Mutating a helical minibinder against cerato-platanin

The target is cerato-platanin from a fungus of the Fomitopsidaceae: MRVSVLSSLTALAMSTLVFAQITPPIYDEVSFSSKYTDTNASVDTLTCGDQLAAEGYATVGAIPGNIAGFANITSADSSLCGKCYVLEYAGAFLTVRVVDTAGDGFVVTKGAYETLTGNQTPIPPSVDARVLEGPTSC

The starting design is a minibinder of 82 residues: QISLRLKRRYLRAFKRNPREIKRFASRRTLRKLRRAYRRLKRNPKSDKRFKRLYRALRKFAKSKGLTPENSGLAQALDSPSQ

Here is the predicted structure of the unmutated complex.
């Protein structure tokens, strides 16, 4: 608990108590799946499919960037659909566009996962990546 | 592409913590950090220059055990920008 220069615990005490800004790093799980490898698959197979089609993307392969599922997308009308996140693991960076739900964290293609994790042997089934930024417009 | 907002956060984190950086950084590390800072400041839209400053600052902070709980630098690196 930190005390600001204002030092007050008065009627607005909760607002006053948060003046000392502590922002812990945000981490989330990143794993991979073969789901997004069929670039000819219709976007209708994705949770965000209607929004992607309305933006002019008919197939998985037409969607720009490294696409991902994200657990915080829970419905087709999620405001997160189509947004980007910047992920970092061990000094490697990966920007993903979230287009689908997932069971936990971010689910990316194996190629994107290898970009993030490097040539580790054995390849871990998941990593905790730092979430540097997101949701943002891509 | 990495936002200008995130890049500015890292520039400010370096610039606003000069005493902590001088206390813990070797002369070689300090020169490396200053070079990476100046290169990004001169071309603020560069993802490549941001990544260099990012890696240098994070490696420095990790090597000295600086965490958001014990370090204004580490806390500034993780603070959301406005």
């Amino acid at each position: 608990m930190r005390v600001s220069v204002l030092s007050s615990l008065t009627a607005l005490a909760m607002s006053t108590l948060v003046f000392a800004q502590i922002t812990p790093p945000i981490y989330d799980e990143v794993s991979f799946s073969s789901k997004y490898t069929d670039t000819n698959a219709s976007v209708d197979t994705l949770t965000c499919g209607d929004q992607l089609a309305a933006e002019g993307y008919a197939t998985v392969g037409a969607i720009p960037g490294n696409i991902a599922g994200f657990a915080n997308i829970t419905s087709a009308d999620s405001s997160l659909c189509g947004k980007c996140y910047v992920l970092e693991y061990a000094g490697a960076f990966l920007t993903v566009r979230v287009v689908d739900t997932a069971g936990d964290g971010f689910v990316v293609t194996k190629g994107a996962y290898e970009t993030l994790t490097g040539n580790q042997t054995p390849i871990p089934p998941s990593v905790d990546a730092r979430v540097l930024e997101g949701p943002t417009s891509c | 592409q990495i936002s200008l907002r995130l890049k500015r956060r890292y520039l400010r984190a370096f610039k606003r913590n000069p005493r902590e950086i001088k206390r813990f950084a070797s002369r070689r590390t300090l020169r490396k950090l200053r070079r990476a800072y100046r290169r990004l400041k001169r071309n603020p839209k560069s993802d490549k220059r941001f990544k260099r400053l990012y890696r240098a600052l994070r490696k420095f902070a990790k090597s000295k055990g600086l965490t958001p709980e014990n370090s204004g630098l580490a806390q500034a690196l993780d603070s959301p920008s406005q």

The site lies mostly on the target's strands, where hydrophobic Phe93 and Leu132 sit among charged Glu88, Arg130 and Glu133. The binder's third helix puts Phe50, Lys51 and Tyr54 against target Phe93, while its Ser3 and Leu6 meet target Glu133. Binder Asp78 forms a salt bridge with target Arg130, and the tail beyond it reaches a target loop around Thr23. All structures and outcomes here are computed predictions, untested by experiment.

The first mutant of the binder is Gln75His/Ser79Ala, and predicted affinity stays about the same. In the fourth helix, His75 rests against target Ile22, which the glutamine only grazed, while tail residue 79 remains at the fringe of the interface. Neither mutation is kept.

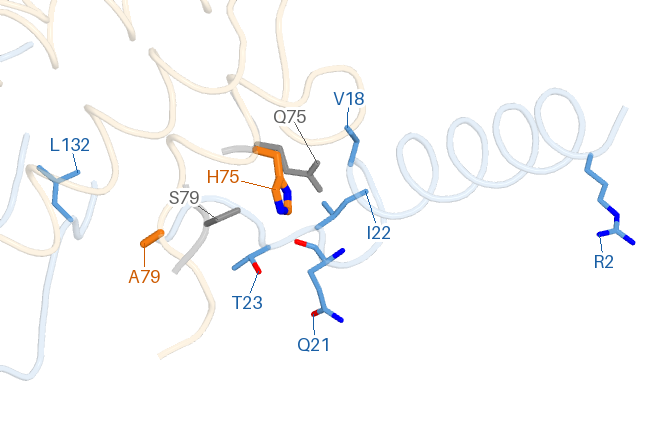
Gln75His/Ser79Ala near target Gln21, Ile22, Thr23 and Leu132, with old side chains in gray, new ones in orange and target residues in blue. Here and below, any dashes link polar atoms that lie close in one sampled model; the text goes by what most predictions agree on, which may be fewer bonds.

With Leu6Gly/Arg9Gln/Phe50Tyr/Glu69Leu, predicted affinity decreases sharply, and the binder can no longer be placed reliably. Glycine removes a first-helix side chain that lay against target Leu132 and Glu133, and tyrosine adds a polar hydroxyl to the ring beside target Phe93. Either could hurt, but the mutations cannot be judged separately.

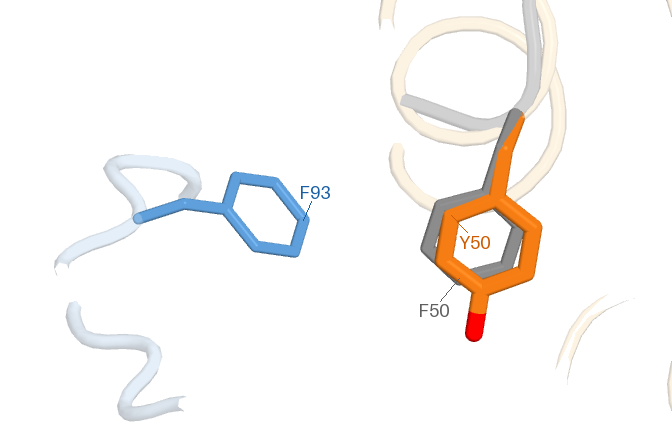
Phe50Tyr beside target Phe93, with the mutant overlaid on the earlier pose.

Leu6Phe/Phe50Leu/Tyr54Phe/Glu69Arg also brings a large decrease in predicted affinity, with no dependable complex. Binder Tyr54 had done two jobs, covering target Phe93 and Leu132 and hydrogen bonding to target Glu88. Phenylalanine can do only the first, and the swaps at 6 and 50 reshape other hydrophobic contacts.

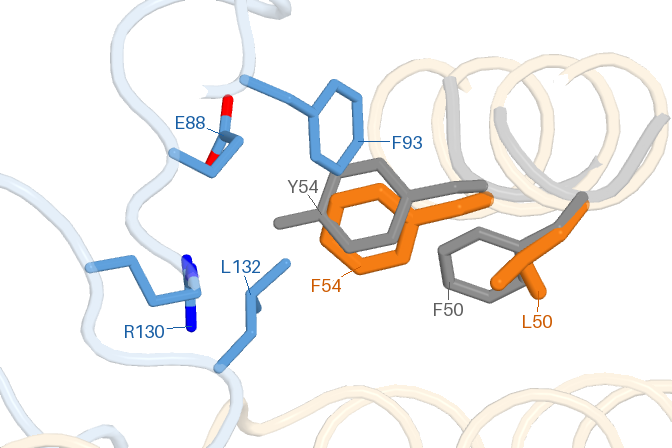
Tyr54Phe and Phe50Leu on the earlier pose, with target Glu88, Phe93, Arg130 and Leu132.

Next comes Ile2Gly/Arg5Glu/Leu6Val/Arg9His, for which predicted affinity decreases steeply. The new contacts are too uncertain to read. The mutations shorten two hydrophobic side chains and put a negative charge near the stretch that meets target Glu133, which plausibly loosens the binder's N-terminal end.

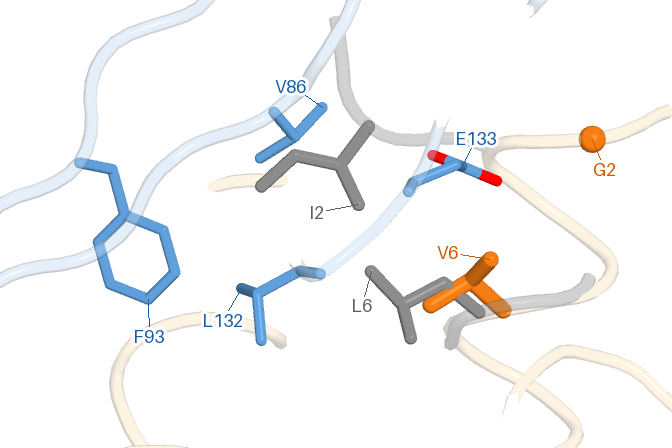
Leu6Val and Ile2Gly on the earlier pose, with target Val86, Phe93, Leu132 and Glu133.

Ile2Phe/Lys45Arg increases predicted affinity. In the binder's N-terminal loop, Ile2 only skimmed target Val86 and Phe93, whereas the larger aromatic ring settles against both. Loop residue 45 makes no lasting target contact before or after, so Phe2 is the likelier cause, though it is not tested alone. This becomes the best design so far, and both mutations carry forward.

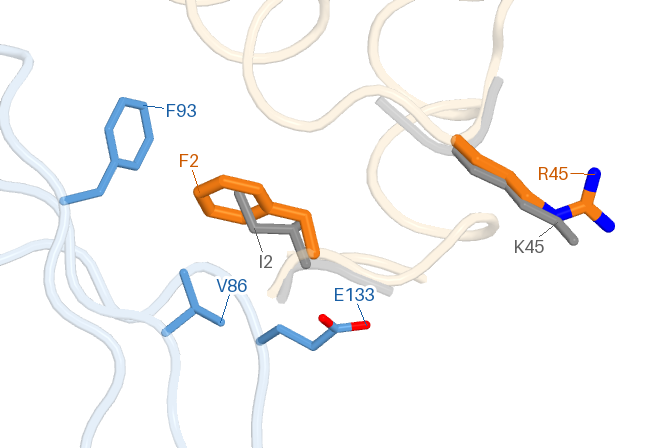
Ile2Phe/Lys45Arg, with target Val86, Phe93 and Glu133.

Adding Arg5Asn/Tyr10Trp/Arg58Glu/Gln82Ser decreases predicted affinity. Binder Arg58, in the third helix, had rested against target Arg130 despite their like charges, and glutamate turns that pairing into a salt bridge. Meanwhile, binder residue 5 loses its faint contact with target Glu133, and binder Asp78 leaves target Pro25. An appealing charge pair is not enough to carry this set.

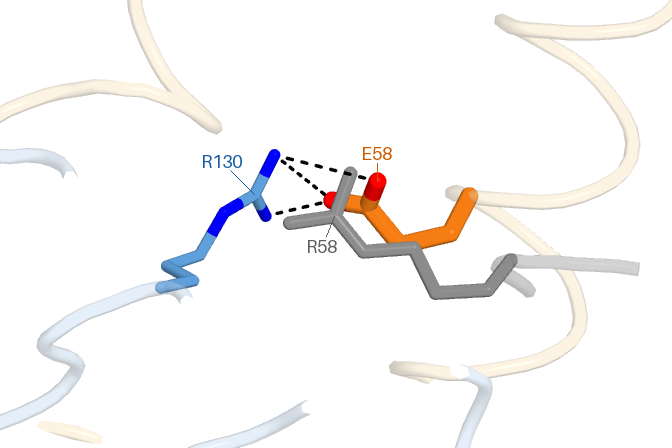
Arg58Glu beside target Arg130.

Pro18Tyr leaves predicted affinity essentially unchanged. Neither residue at this first-helix position engages the target. Binder Ser81 picks up a contact with target Glu133, but the mutant is set aside.

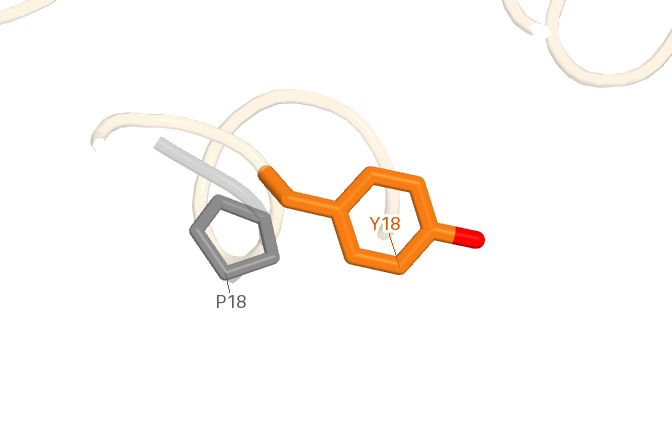
Pro18Tyr, with the old binder overlaid on the new pose and no target residue near enough to draw.

For Leu6His/Tyr10Phe/Tyr54Phe/Arg58Tyr, predicted affinity decreases greatly, and no trustworthy arrangement emerges. A polar histidine replaces the leucine next to target Leu132, and residue 54 again loses the hydroxyl that bonded to target Glu88. Both are reasonable suspects, as is the change opposite target Arg130.

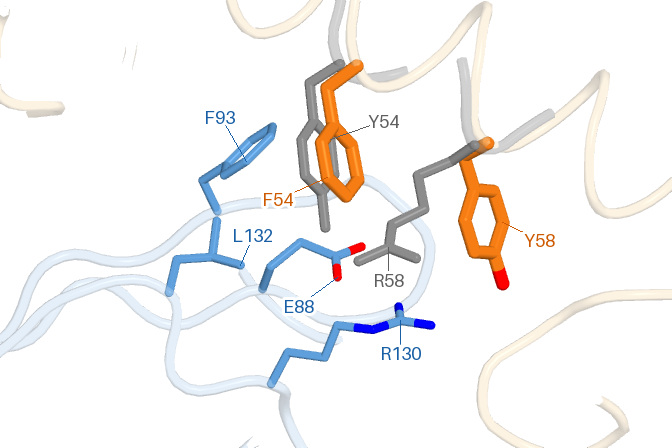
Tyr54Phe and Arg58Tyr on the earlier pose, with target Glu88, Phe93, Arg130 and Leu132.

The single mutation Pro80Ala increases predicted affinity. The proline in the binder's tail leaned on target Thr23, while alanine has no persistent contact of its own. Its neighbor Ser81, however, now lies against target Leu132 and hydrogen bonds to that residue's backbone. Binder Tyr54 also gains a hydrogen bond to target Arg130, although Leu6 slips off target Leu132. Proline restricts the backbone, so removing it may free the tail to fit the strand. Ala80 joins the best design so far.

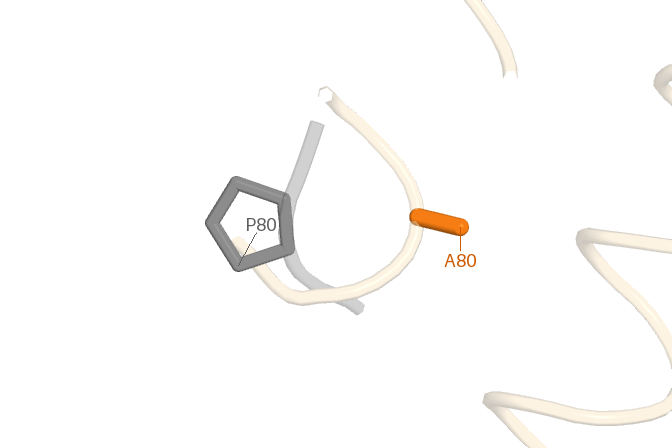
Pro80Ala, with the old binder overlaid on the new pose and no target residue in range.

With Arg9Tyr/Pro18Tyr/Ala61Gln/Lys64Ala, predicted affinity increases again. None of these positions in the first and third helices holds a target contact before or after, so direct contacts do not explain the gain. The binder does sit differently, bringing Leu6 back against target Leu132 and Phe50 against target Phe93. The side chain of binder Ser81 moves its hydrogen bond to the backbone of target Val131. Binder Ser3 gives up its backbone bond to target Glu133, and Tyr54 its bond to target Arg130. All four mutations are carried forward.

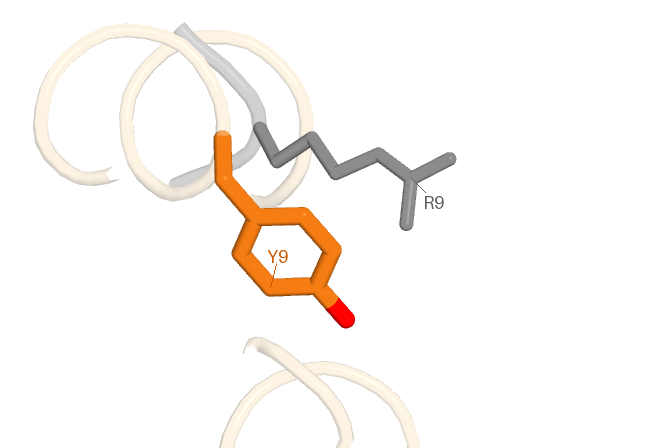
Arg9Tyr, with no target residue close enough to show.

Leu6Ile/Lys51Pro/Tyr54Phe/Arg55Tyr causes predicted affinity to decrease sharply, leaving the binder's position unresolved. Binder Lys51 had lain against target Phe93, while Tyr54 and Arg55 hydrogen bonded to target Glu88 and the backbone of target Gly91, respectively. Besides disturbing these contacts, the mutant puts a proline in the third helix, which may distort it.

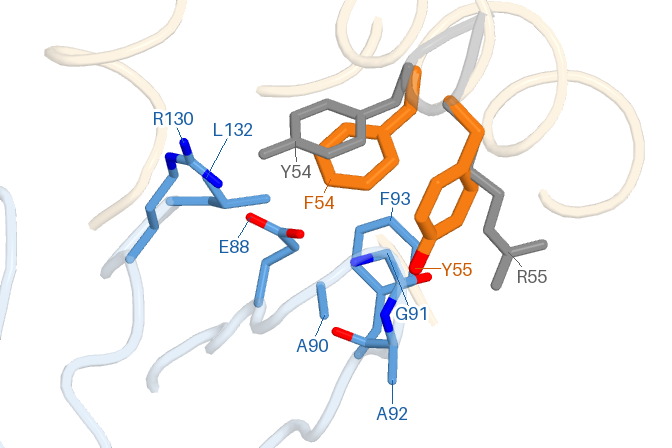
Tyr54Phe and Arg55Tyr on the earlier pose, with target Glu88, Gly91, Phe93 and their neighbors.

Arg58Gln alone produces a large decrease in predicted affinity. Removing a positive charge beside target Arg130 might seem helpful, but glutamine only brushes the residue that arginine lay against. The binder moves, separating Phe50 from target Phe93 and breaking the hydrogen bonds from Ser81 to target Val131 and Leu132. Arginines can stack their flat charged groups, and such an interaction may outweigh the repulsion here.

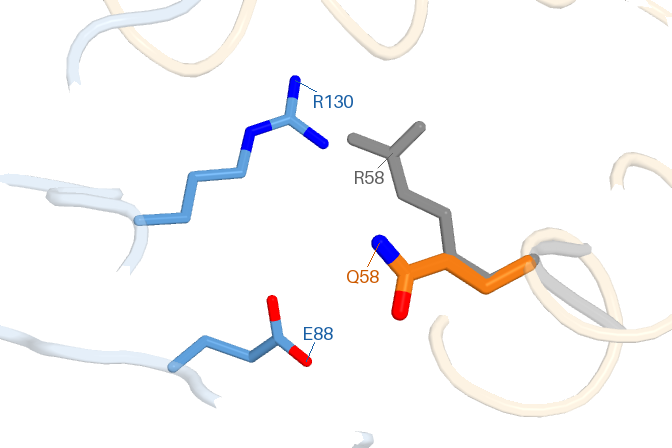
Arg58Gln near target Glu88 and Arg130, with the old binder overlaid on the new pose.

In Phe2Ala/Arg58Phe/Ser81Ala/Gln82Arg, predicted affinity decreases heavily, and there is no reliable complex to inspect. The binder loses the ring that covered target Val86 and Phe93, the arginine beside target Arg130 and the hydroxyl that bonded to target Val131. It also loses Gln82, which rested on target Ile26 and hydrogen bonded to the backbone of target Pro24. Any of these could contribute.

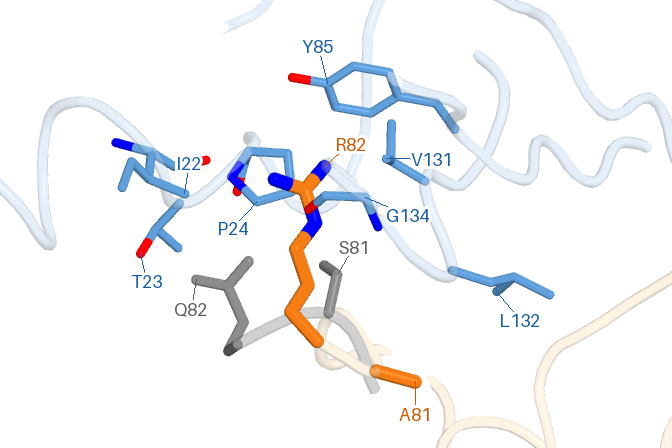
Gln82Arg and Ser81Ala on the earlier pose, with target residues including Pro24, Val131 and Leu132.

Gln1Glu/Gln82Leu changes both ends of the binder, and predicted affinity decreases steeply. Residue 1 keeps its glancing contact with target Val86 and Thr95. Leu82, however, lets go of target Pro24 and Ile26, and Ser81 sits less closely on target Leu132 as the binder repositions. This points toward the lost amide at 82, without excluding the new charge at 1.

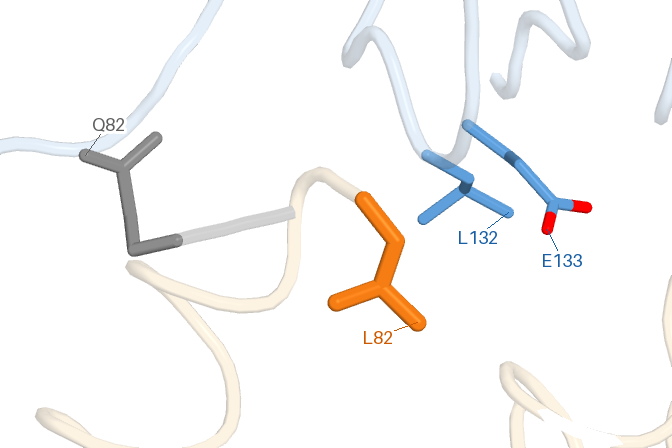
Gln82Leu with target Leu132 and Glu133, the old binder overlaid on the new pose.

For Phe2Ile/Leu30Ile/Asp78Phe/Ala80Val, the decrease in predicted affinity is again large. Ile2 reaches target Val86 but no longer Phe93, and Phe78 trades the salt bridge with target Arg130 for contact with target Pro25. Val80 touches the target only lightly, and residue 30 stays out of the interface. New hydrogen bonds form elsewhere in the displaced binder, but those from Ser81 to the target strand disappear, as does the contact between Arg58 and target Arg130.

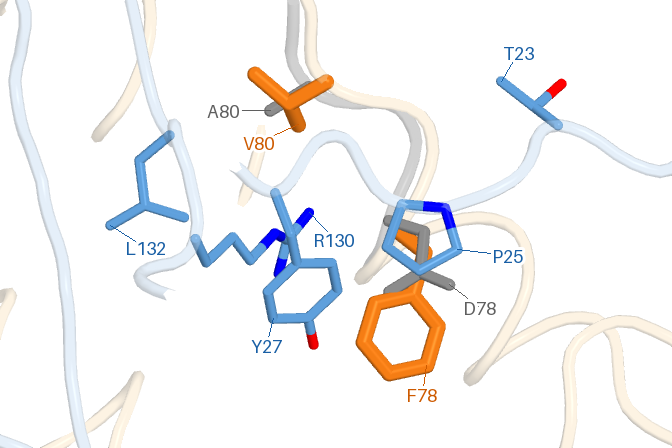
Asp78Phe and Ala80Val near target Pro25, Arg130 and Leu132, with the old binder overlaid on the new pose.

Ala80Val on its own decreases predicted affinity greatly. Alanine just grazed target Leu132, and valine brushes more of the surface without settling anywhere. The binder's Leu6, Phe50 and Arg58 come away from target Leu132, Phe93 and Arg130, respectively. Since alanine outperforms both proline and valine, this position seems to need a small residue that leaves the tail room to adjust.

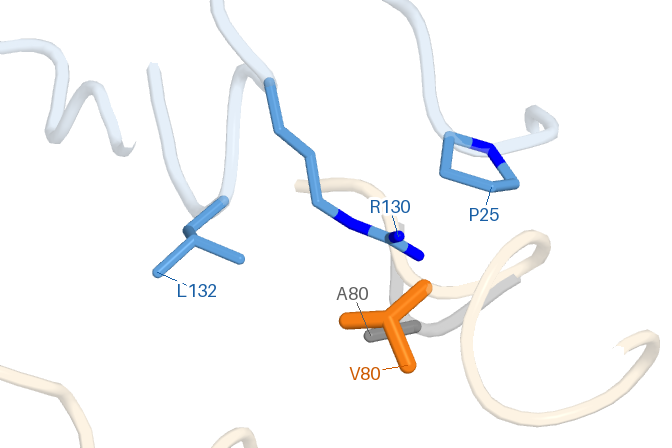
Ala80Val near target Pro25, Arg130 and Leu132, with the old binder overlaid on the new pose.

With Arg5Gln, predicted affinity decreases sharply. This first-helix arginine had only a faint contact with target Glu133, which glutamine does not maintain. The binder resettles, gaining contacts through Ser3 and Asp78, but Phe50 leaves target Phe93, and both Leu6 and the backbone of Ser81 lose their hold on target Leu132. So light a contact hardly explains the effect, though longer-range attraction to the target's glutamate may matter.

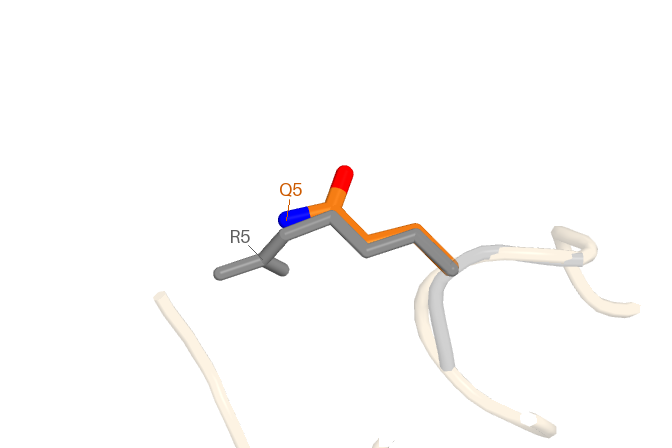
Arg5Gln, with the old binder overlaid on the new pose and no target residue near enough to draw.

The best design overall carries Ile2Phe/Arg9Tyr/Pro18Tyr/Lys45Arg/Ala61Gln/Lys64Ala/Pro80Ala, with a confidently modelled interface and a predicted affinity far above that of the start. Its sequence is: QFSLRLKRYYLRAFKRNYREIKRFASRRTLRKLRRAYRRLKRNPRSDKRFKRLYRALRKFQKSAGLTPENSGLAQALDSASQ

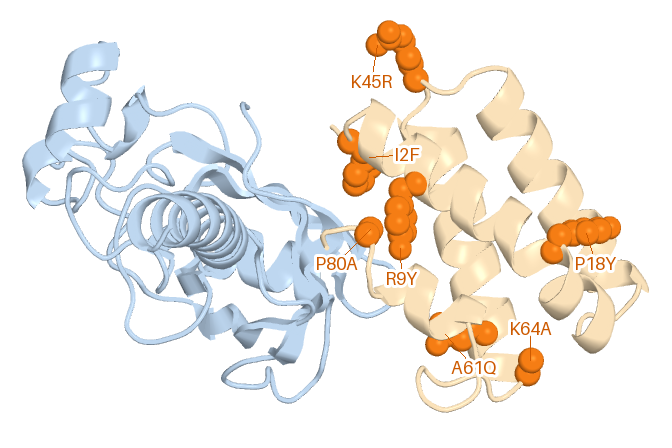
The final complex, with the target in pale blue, the binder in pale orange and side chains that differ from the start as orange spheres.

The predictions favor a binder that covers the target's Val86, Phe93 and Leu132 with hydrophobic groups: an aromatic ring at 2, leucine at 6, phenylalanine at 50, the long chain of Lys51 and tyrosine at 54, whose hydroxyl also reaches target Glu88. Around that patch they favor polar partners, with Ser3 for target Glu133, Arg55 for the backbone of target Gly91 and Asp78 for target Arg130. In the tail, they favor a small Ala80, followed by Ser81 and Gln82 to hydrogen bond with the target's backbone.

The clearest things to avoid, each shown by a single mutation, are proline or valine at 80 and glutamine in place of Arg5 or Arg58, even though Arg58 faces a like charge. Every mutant that replaces Leu6 or Tyr54 also loses much predicted affinity, but always alongside other mutations, so their individual importance remains an inference.